# Nanobody variants against a large polyvalent protein-associated domain

The surface this nanobody covers is mostly helical, with a few strand and loop residues alongside. Aspartates and glutamates are scattered across it, among neutral polar and hydrophobic side chains. It belongs to a large polyvalent protein-associated domain-containing protein from the Terrabacteria group, and the sequence here may be one domain of that protein.

Target: MLTNEIVLKVFSDYLNRDTDFEVVLTSRGYTVMGFDNHRQDWNTVDYCPTPEALRDSLLNAYESFRELEITGGDRDLTEKEEAQIIEEQNALTALCEKEAAKCSS

Starting nanobody: QVQLVETGGGLVQPGGSLRLSCAASGFNVGFNRIGWARQVPGKGLEWVSRISVYGIIRYQDSVKGRFTISRDNAKSTVYLQMNSLKPEDTAVYYCAKKTVIDGLIQYLWGQGTQVTVSS

The two are predicted to dock like this:
């Protein structure tokens, strides 16, 4: 069964690299917070009531981070680069499923 | 319960304008990369515009300067303002996002809205 701990473990390398997104525990559960560089504040908030919601939120943040790393924000991704990011997202999803299967009877 | 619904299509003369709306429900529109694609008659599906979680915006070369994508998080809606419309813009327009389906990243699409640019 997928847990928040599994998701955070799987995404830990990404989270250490992306300084514009943080995961915090709030009274509403795990919450992904994005820093808005134009406003200079933490105004982007994604409330994640389930481990699947947390995984999906981090997959979205990961996609945007990788796009920025690859293009510098100065151009569009090529089709090959889009496919590479999808492969990376699928690998993260598969690792979540693999780790969740270890905890099943 | 995750849903995208496109509205705002119609018949317009060349040079005219339309504003498409993509009403989102069941997810945070501000924390998703959302895009517009179009199905041109006799051709495949092609991307038109995208807006990322970071707010980075991209356009297909053929629509740059004419189309504007925007997002209103309070209304859970993504817009495509289409100006200086040409007959080649005639298509069914879809909004879309990536989501996990059966363990794989796949696109979730709306039902589409028809845009016809004709004299």
């Amino acid at each position: 069964m997928l847990t928040n701990e599994i998701v955070l473990k799987v995404f830990s390398d990404y989270l250490n690299r992306d300084t514009d997104f943080e995961v915090v525990l709030t009274s509403r559960g795990y919450t992904v917070m994005g820093f808005d560089n134009h406003r200079q504040d933490w105004n982007t908030v994604d409330y994640c009531p389930t481990p699947e919601a947390l995984r999906d939120s981090l997959l979205n943040a990961y996609e945007s981070f990788r796009e920025l790393e690859i293009t510098g924000g100065d151009r569009d991704l090529t089709e090959k680069e889009e496919a590479q990011i999808i492969e990376e997202q699928n690998a993260l999803t598969a690792l979540c499923e693999k780790e969740a299967a270890k905890c099943s009877s | 319960q995750v849903q995208l619904v496109e509205t705002g299509g119609g018949l317009v003369q060349p040079g005219g304008s339309l504003r498409l709306s993509c009403a989102a429900s069941g997810f945070n529109v501000g924390f998703n990369r959302i895009g517009w694609a179009r199905q041109v008659p006799g051709k495949g599906l092609e991307w038109v515009s995208r807006i990322s979680v970071y707010g980075i915006i991209r356009y297909q070369d053929s629509v740059k300067g004419r189309f504007t994508i925007s997002r209103d998080n309070a209304k859970s809606t993504v817009y495509l303002q289409m100006n200086s419309l040409k007959p080649e813009d005639t298509a069914v327009y879809y909004c879309a996002k990536k989501t996990v389906i059966d363990g794989l990243i796949q696109y979730l699409w709306g039902q589409g809205t028809q845009v016809t640019v004709s004299s």

All structures here are predicted, and each effect is computed at the interface rather than measured. Numbering runs sequentially along each chain and follows no antibody scheme. Each mutant is built on the best design so far, the parent, and compared with it.

## Y54R

Tyr54, in the binder's CDR2, hydrogen-bonds to target Asp18 and lies against target Asp20, Phe21, Ser64 and Phe65. Replacing it with arginine is expected to enhance affinity greatly.

Arg54 keeps the contacts with Phe21, Ser64 and Phe65, hydrogen-bonds to Ser64, and forms salt bridges with Asp18 and Asp20. It probably suits this patch because its long stem can lie along the aromatic rings while its charged tip meets the carboxylates. This mutant becomes the parent.

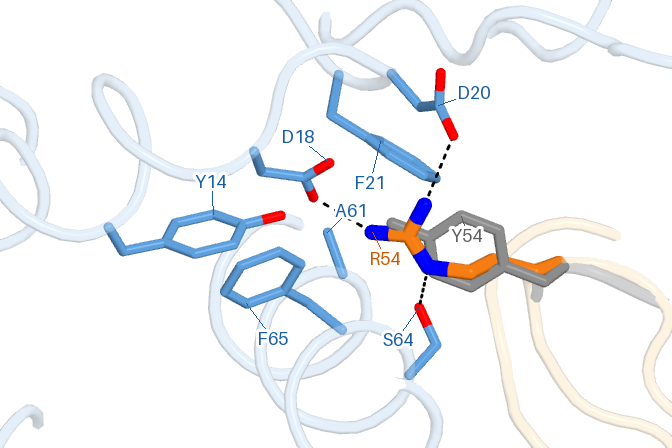
Y54R, with the old side chain in gray, the new one in orange, and target residues including Asp18, Asp20, Phe21 and Ser64 in blue. In every panel, a dashed line is a polar contact in that particular model; the text goes by what most predictions agree on, which may be fewer bonds.

## I105Y

In CDR3, binder Ile105 rests on the target helix bearing Ile86, Gln89 and Asn90, and its backbone hydrogen-bonds to Asn90. Tyrosine here is disfavored by the calculation.

The backbone bond and the Gln89 contact survive, and the ring reaches target Leu59 and hydrogen-bonds to target Asn60, but the packing against Ile86 and Asn90 is gone. The branched aliphatic side chain seems to fit this helix better, and Ile105 stays.

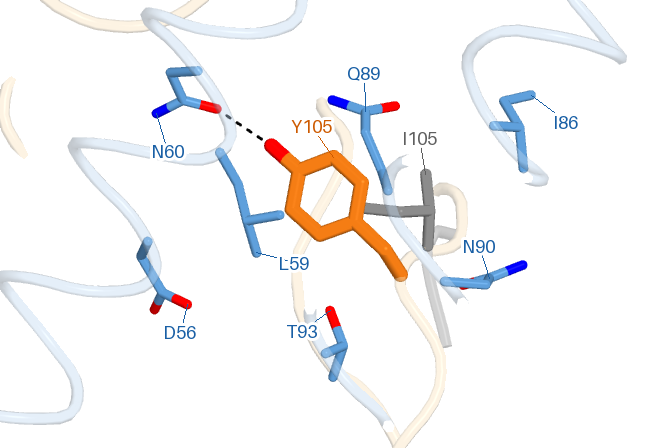
I105Y among target residues including Leu59, Asn60, Ile86, Gln89 and Asn90.

## R33S

Binder Arg33, in CDR1, forms salt bridges with target Glu63 and Glu82 in the parent. Cutting it back to serine is predicted to be harmless, though no gain, so the parent is kept.

Ser33 only grazes Glu63. Meanwhile binder Arg58 picks up a salt bridge with target Glu67 and loses its bond to the backbone of target Gly73. Neighboring basic residues may be able to cover for one another on this acidic surface.

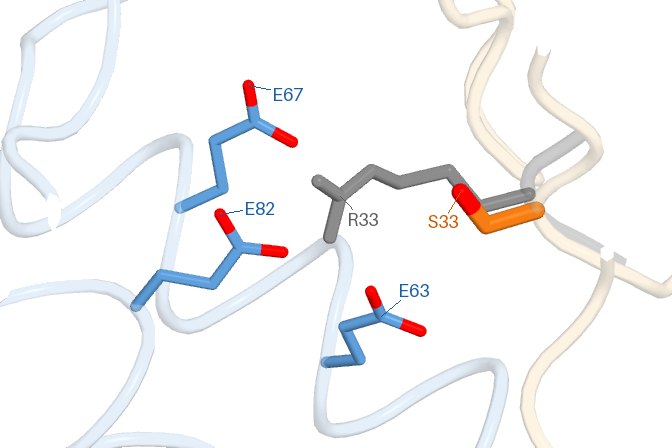
R33S beside target Glu63, Glu67 and Glu82.

## K98P

Lys98 of the binder's CDR3 also pairs with target Glu63 and Glu82, and it leans on target Ile86. With proline in its place, predicted affinity is about the same, and the edit is not carried forward.

Pro98 makes no lasting contact with the target, and nothing new appears elsewhere. The contacts do not explain why giving up those salt bridges costs so little.

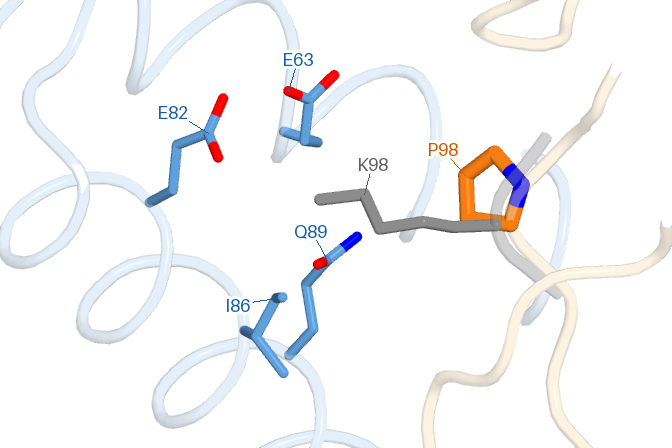
K98P with target Glu63, Glu82, Ile86 and Gln89.

## F31T

The ring of binder Phe31, in CDR1, lies against target Phe21, Val32, Thr44, Val45 and Asp46, while its backbone bonds to target Asn60. Threonine at this position is expected to reduce affinity.

Thr31 keeps the backbone bond and hydrogen-bonds to Asp46, but its packing shrinks to that aspartate alone. A small side chain probably leaves too much of this patch uncovered. The parent keeps Phe31.

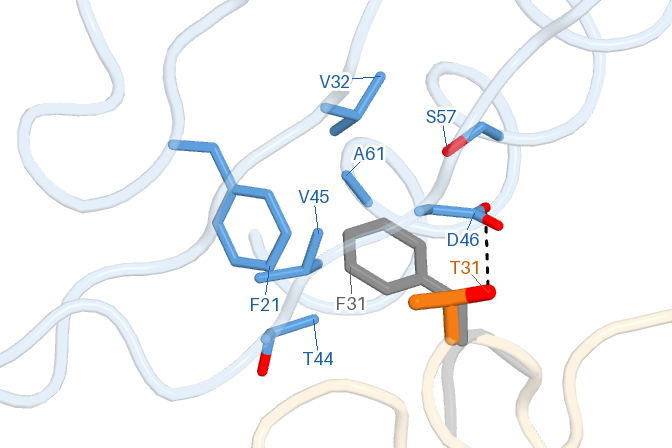
F31T near target Phe21, Val32, Thr44, Val45 and Asp46.

## V53I

Binder Val53, in CDR2, touches target Phe21 and Asn60. Lengthening it by one carbon to isoleucine is predicted to be helpful.

Ile53 has the same partners, so the gain may come from filling the space between them more snugly. There are also shifts elsewhere, with binder Arg54 trading target Phe65 for Leu68, and the contacts single out no clear cause. V53I joins Y54R in the parent.

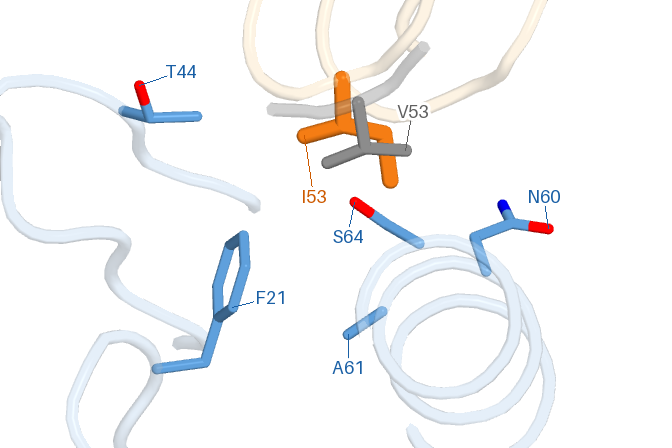
V53I with target residues including Phe21, Asn60 and Ser64.

## G103R

Gly103, in the binder's CDR3, only brushes target Asn90, Thr93 and Glu97. Giving it an arginine side chain is neither favored nor disfavored by the calculation.

Arg103 lies against Glu97 and forms a salt bridge with it. Such a pair may do little more than repay the cost of stripping water from the charges and fixing a flexible side chain. The glycine remains.

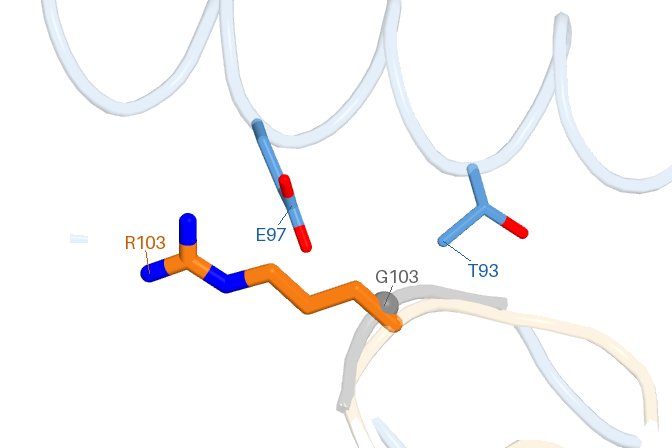
G103R next to target Thr93 and Glu97.

## R58Q

Binder Arg58, in CDR2, runs along a target loop, where it bonds to the backbone of Gly73 and Arg75 and forms a salt bridge with Asp76. The change to glutamine is predicted to be neutral, and the parent stands.

Gln58 loses the charge pair but still lies along Arg75 and Asp76 and hydrogen-bonds to their backbone. This loop appears to accept a long polar side chain with or without a charge.

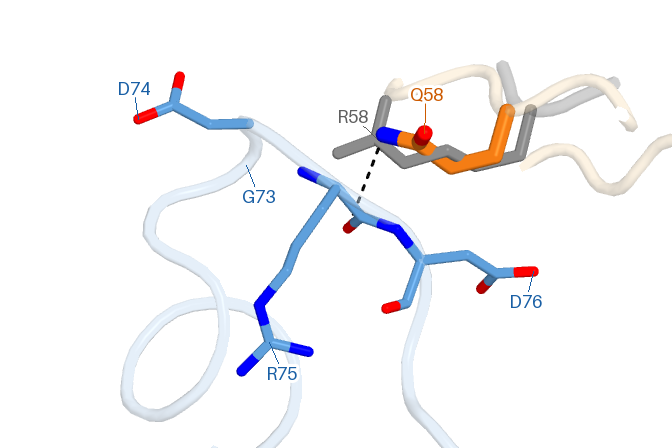
R58Q along the target loop of Gly73, Asp74, Arg75 and Asp76.

## R33N

In the current parent, binder Arg33 pairs with target Glu63, Glu67 and Glu82. Asparagine here is expected to leave affinity essentially unchanged.

Asn33 hydrogen-bonds to Glu63 and to the backbone of target Asn60, and several other binder contacts rearrange. Together with the serine mutant, this suggests that the charge at position 33 adds little net benefit. Arg33 is retained, since nothing is gained by replacing it.

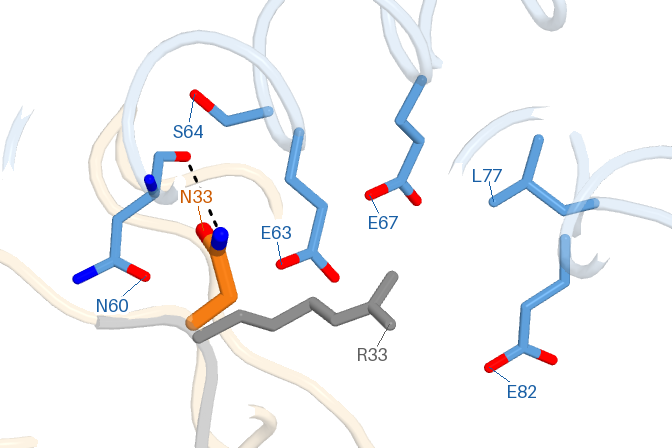
R33N among target residues including Asn60, Glu63, Glu67 and Glu82.

## N32R

Next door in CDR1, binder Asn32 hydrogen-bonds to target Asn60. An arginine in its place is strongly disfavored by the calculation.

Arg32 forms salt bridges with target Asp46 and Asp56, and binder Lys97 also pairs with Asp56. However, the hydrogen bond to Asn60 disappears, as do the bonds from the backbone of binder Phe31 to Asn60 and from binder Asn28 to Asp46. The likely reading is that the close fit of CDR1 around Asn60 is worth more than the added charge pairs. The edit is dropped.

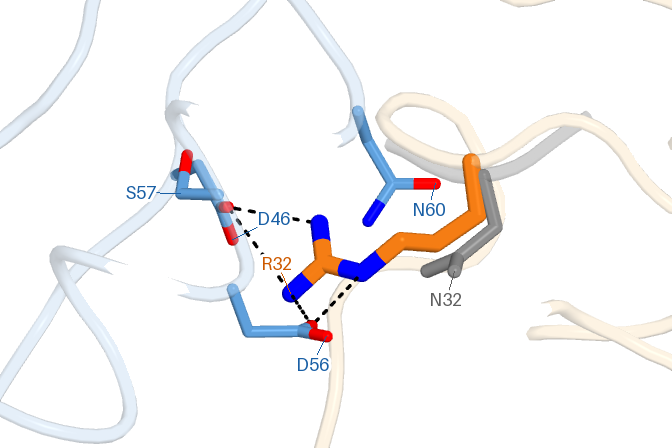
N32R with target Asp46, Asp56, Ser57 and Asn60.

## L104S

Binder Leu104, in CDR3, sits against target Asn90. Swapping it for serine is predicted to be very harmful, so the leucine stays.

Ser104 has no persistent partner on the target, and binder Arg54 shifts from target Leu68 to Phe65. These changes seem too modest to explain so large an effect. Leucine might also support the shape of CDR3, though the contacts do not establish that.

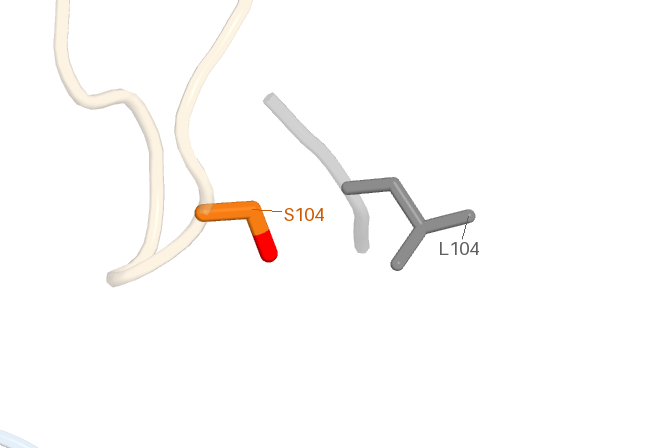
L104S, with the old binder laid onto the new pose and no target residue near enough to be drawn.

## K98S

Binder Lys98 now forms salt bridges with target Glu63 and Glu82, touches target Ile86 and hydrogen-bonds to target Gln89. Serine here is expected to reduce affinity sharply.

Ser98 loses all of this and makes only glancing contact with target Asn60. Lost salt bridges cannot be the whole explanation, because proline gives them up at no apparent cost, albeit in an earlier parent. Perhaps rigid proline compensates by restraining CDR3, whereas serine offers neither that restraint nor lysine's reach. Lys98 is kept.

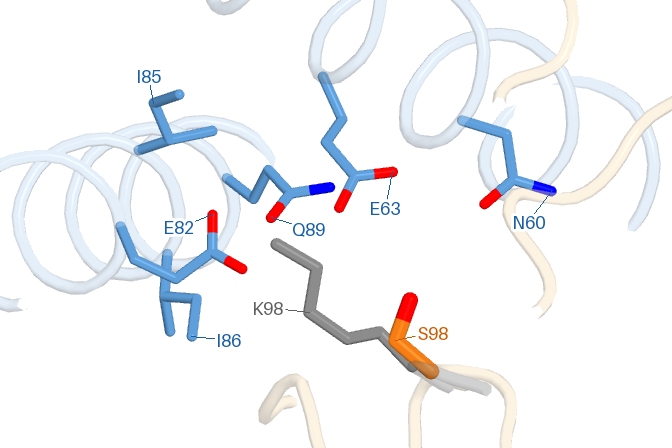
K98S among target residues including Asn60, Glu63, Glu82, Ile86 and Gln89.

## G103L

This edit puts leucine at binder Gly103, which lies just within reach of target Asn90, Thr93 and Glu97. The calculation has no real preference between mutant and parent.

Leu103 settles against Thr93 and Glu97. As with arginine, the extra contact brings no predicted benefit, which suggests a tolerant position that contributes little. The parent is unchanged.

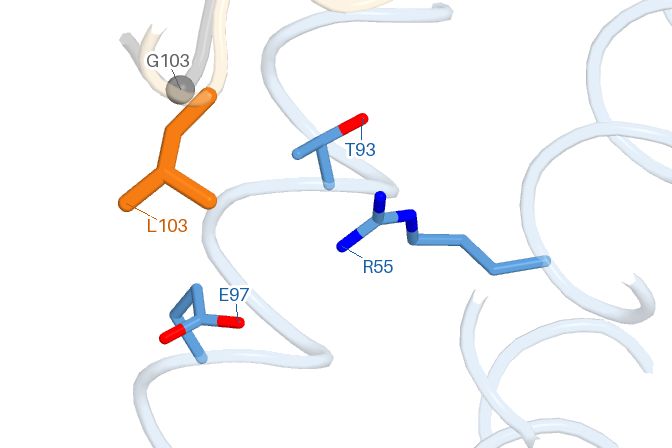
G103L near target Arg55, Thr93 and Glu97.

## F31H

In this parent, binder Phe31 touches target Phe21, Val32, Thr44, Asp46 and Ser57, with its backbone bonded to target Asn60. Exchanging it for histidine is favored by the calculation.

His31 keeps the backbone bond, nestles against target Phe21, Val45, Ser57, Asn60 and Ala61, and adds a hydrogen bond to the backbone of Ser57. Imidazole probably suits the site because it offers a flat ring, which threonine lacks, together with polar nitrogens.

Changes farther away may contribute too. Binder Arg33 gains a salt bridge with target Asp76 and binder Arg50 bonds to the backbone of target Leu77, while binder Arg54 lets go of target Asp18. F31H is carried forward with V53I and Y54R.

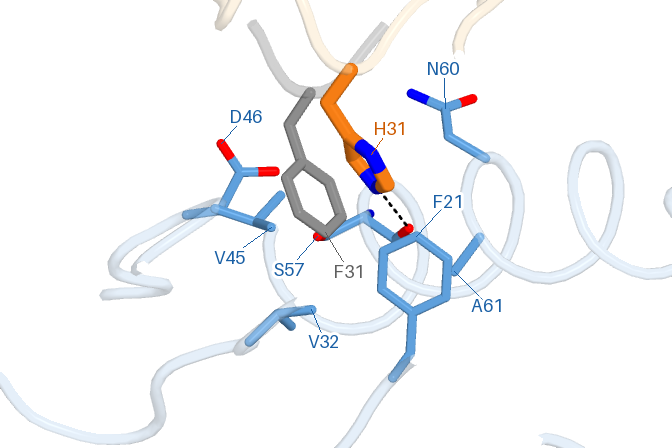
F31H with target residues including Phe21, Val45, Ser57, Asn60 and Ala61.

## S52D

Ser52, in the binder's CDR2, makes only faint contact with target Glu67. Aspartate at this position is predicted to be harmful.

Asp52 gains a hydrogen bond to target Ser64 but brings its negative charge close to Glu67. Binder His31 also loses its packing against target Val45, Asn60 and Ala61. Repulsion and a less well seated CDR1 are plausible causes, even though binder Arg50 now pairs with Glu67. Ser52 stays.

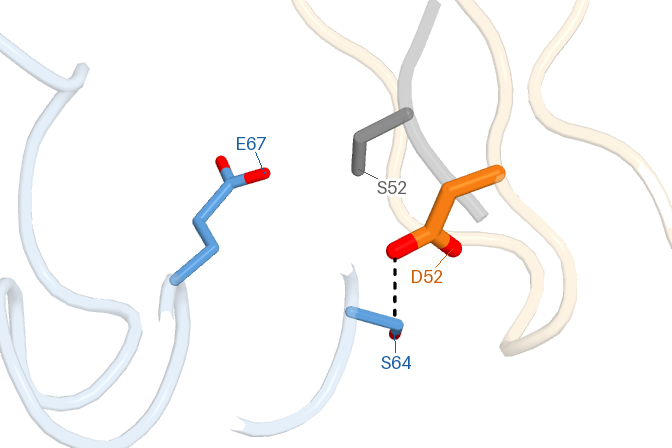
S52D beside target Ser64 and Glu67.

## N32S

Here binder Asn32, still hydrogen-bonded to target Asn60, is shortened to serine. The edit is expected to reduce affinity by a wide margin and is not kept.

Ser32 scarcely reaches Asn60, and the other contacts are unchanged. A longer and a shorter replacement both lose this hydrogen bond and both fare badly, which points to asparagine's particular length and amide group as what the site needs.

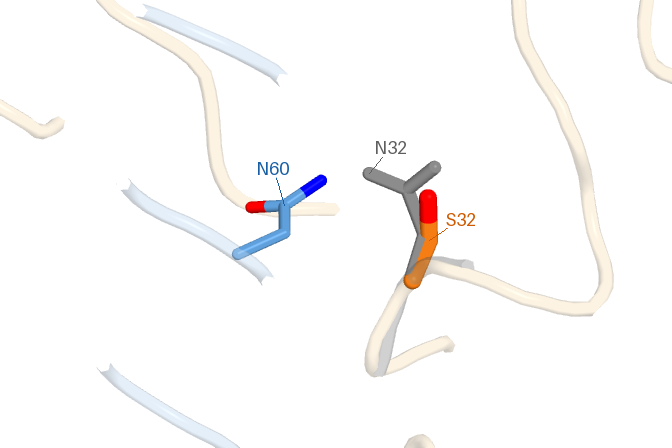
N32S facing target Asn60.

## H31N

Binder His31 lies among target Phe21, Val45, Ser57, Asn60 and Ala61, with hydrogen bonds to Ser57 and Asn60. Replacing it with asparagine is strongly disfavored by the calculation.

Asn31 hydrogen-bonds to target Asp46 and Ser57 and still touches Val45, but it loses Phe21, Ala61 and its hold on Asn60. As with threonine, polar contacts with Asp46 apparently cannot stand in for a ring that reaches Phe21. The parent keeps His31.

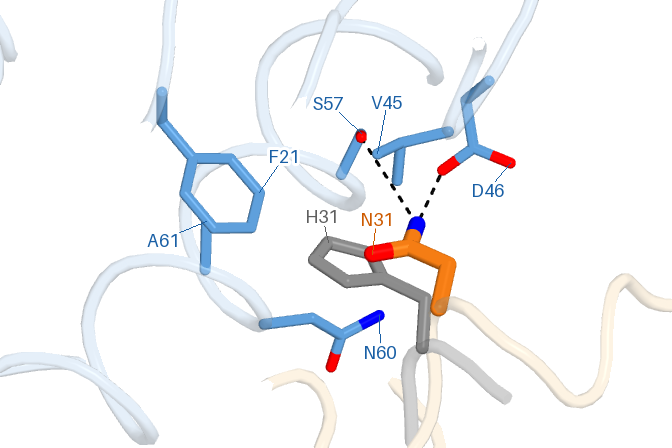
H31N with target Phe21, Val45, Asp46, Ser57, Asn60 and Ala61.

## F31H, V53I and Y54R together

The best design of the series carries these three edits, and together they are expected to enhance affinity greatly over the starting nanobody. Its interface is predicted with confidence.

Final nanobody: QVQLVETGGGLVQPGGSLRLSCAASGFNVGHNRIGWARQVPGKGLEWVSRISIRGIIRYQDSVKGRFTISRDNAKSTVYLQMNSLKPEDTAVYYCAKKTVIDGLIQYLWGQGTQVTVSS

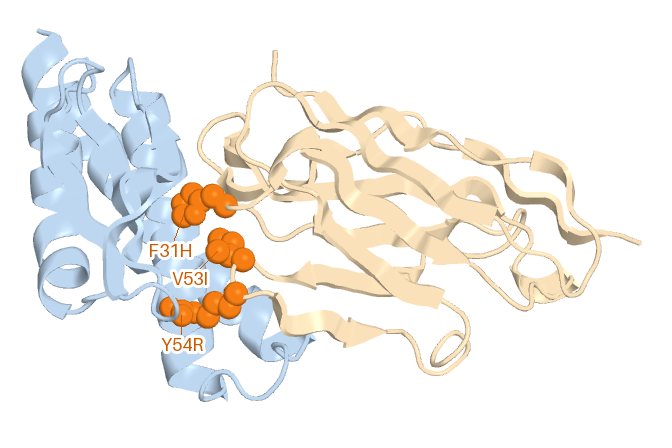
The whole final complex, with the target in pale blue, the binder in pale orange, and the side chains that differ from the start as orange spheres.

## What this target wants from a binder

In CDR1, the predictions favor a close fit around target Phe21 and Asn60. Binder position 31 does best with a flat ring, histidine ahead of phenylalanine, and position 32 with an asparagine that hydrogen-bonds to Asn60. In CDR2, they favor isoleucine over valine at 53 and, by a large margin, arginine over tyrosine at 54, where it can pair with target Asp20.

In CDR3, the preference is for aliphatic side chains, binder Leu104 and Ile105, against the target helix that carries Ile86 and Asn90. Lysine at 98 is a sound choice opposite target Glu63 and Glu82, although proline is tolerated in the one parent where it is tried.

Acidic as the surface is, positive charge is not favored everywhere. Binder positions 33 and 58 each accept a neutral polar residue, and 103 gains nothing from arginine or leucine. The predictions argue against small polar residues at 31, serine at 98 or 104, tyrosine at 105, an aspartate at 52 beside target Glu67, and giving up the hydrogen bond of binder Asn32, even in exchange for new salt bridges.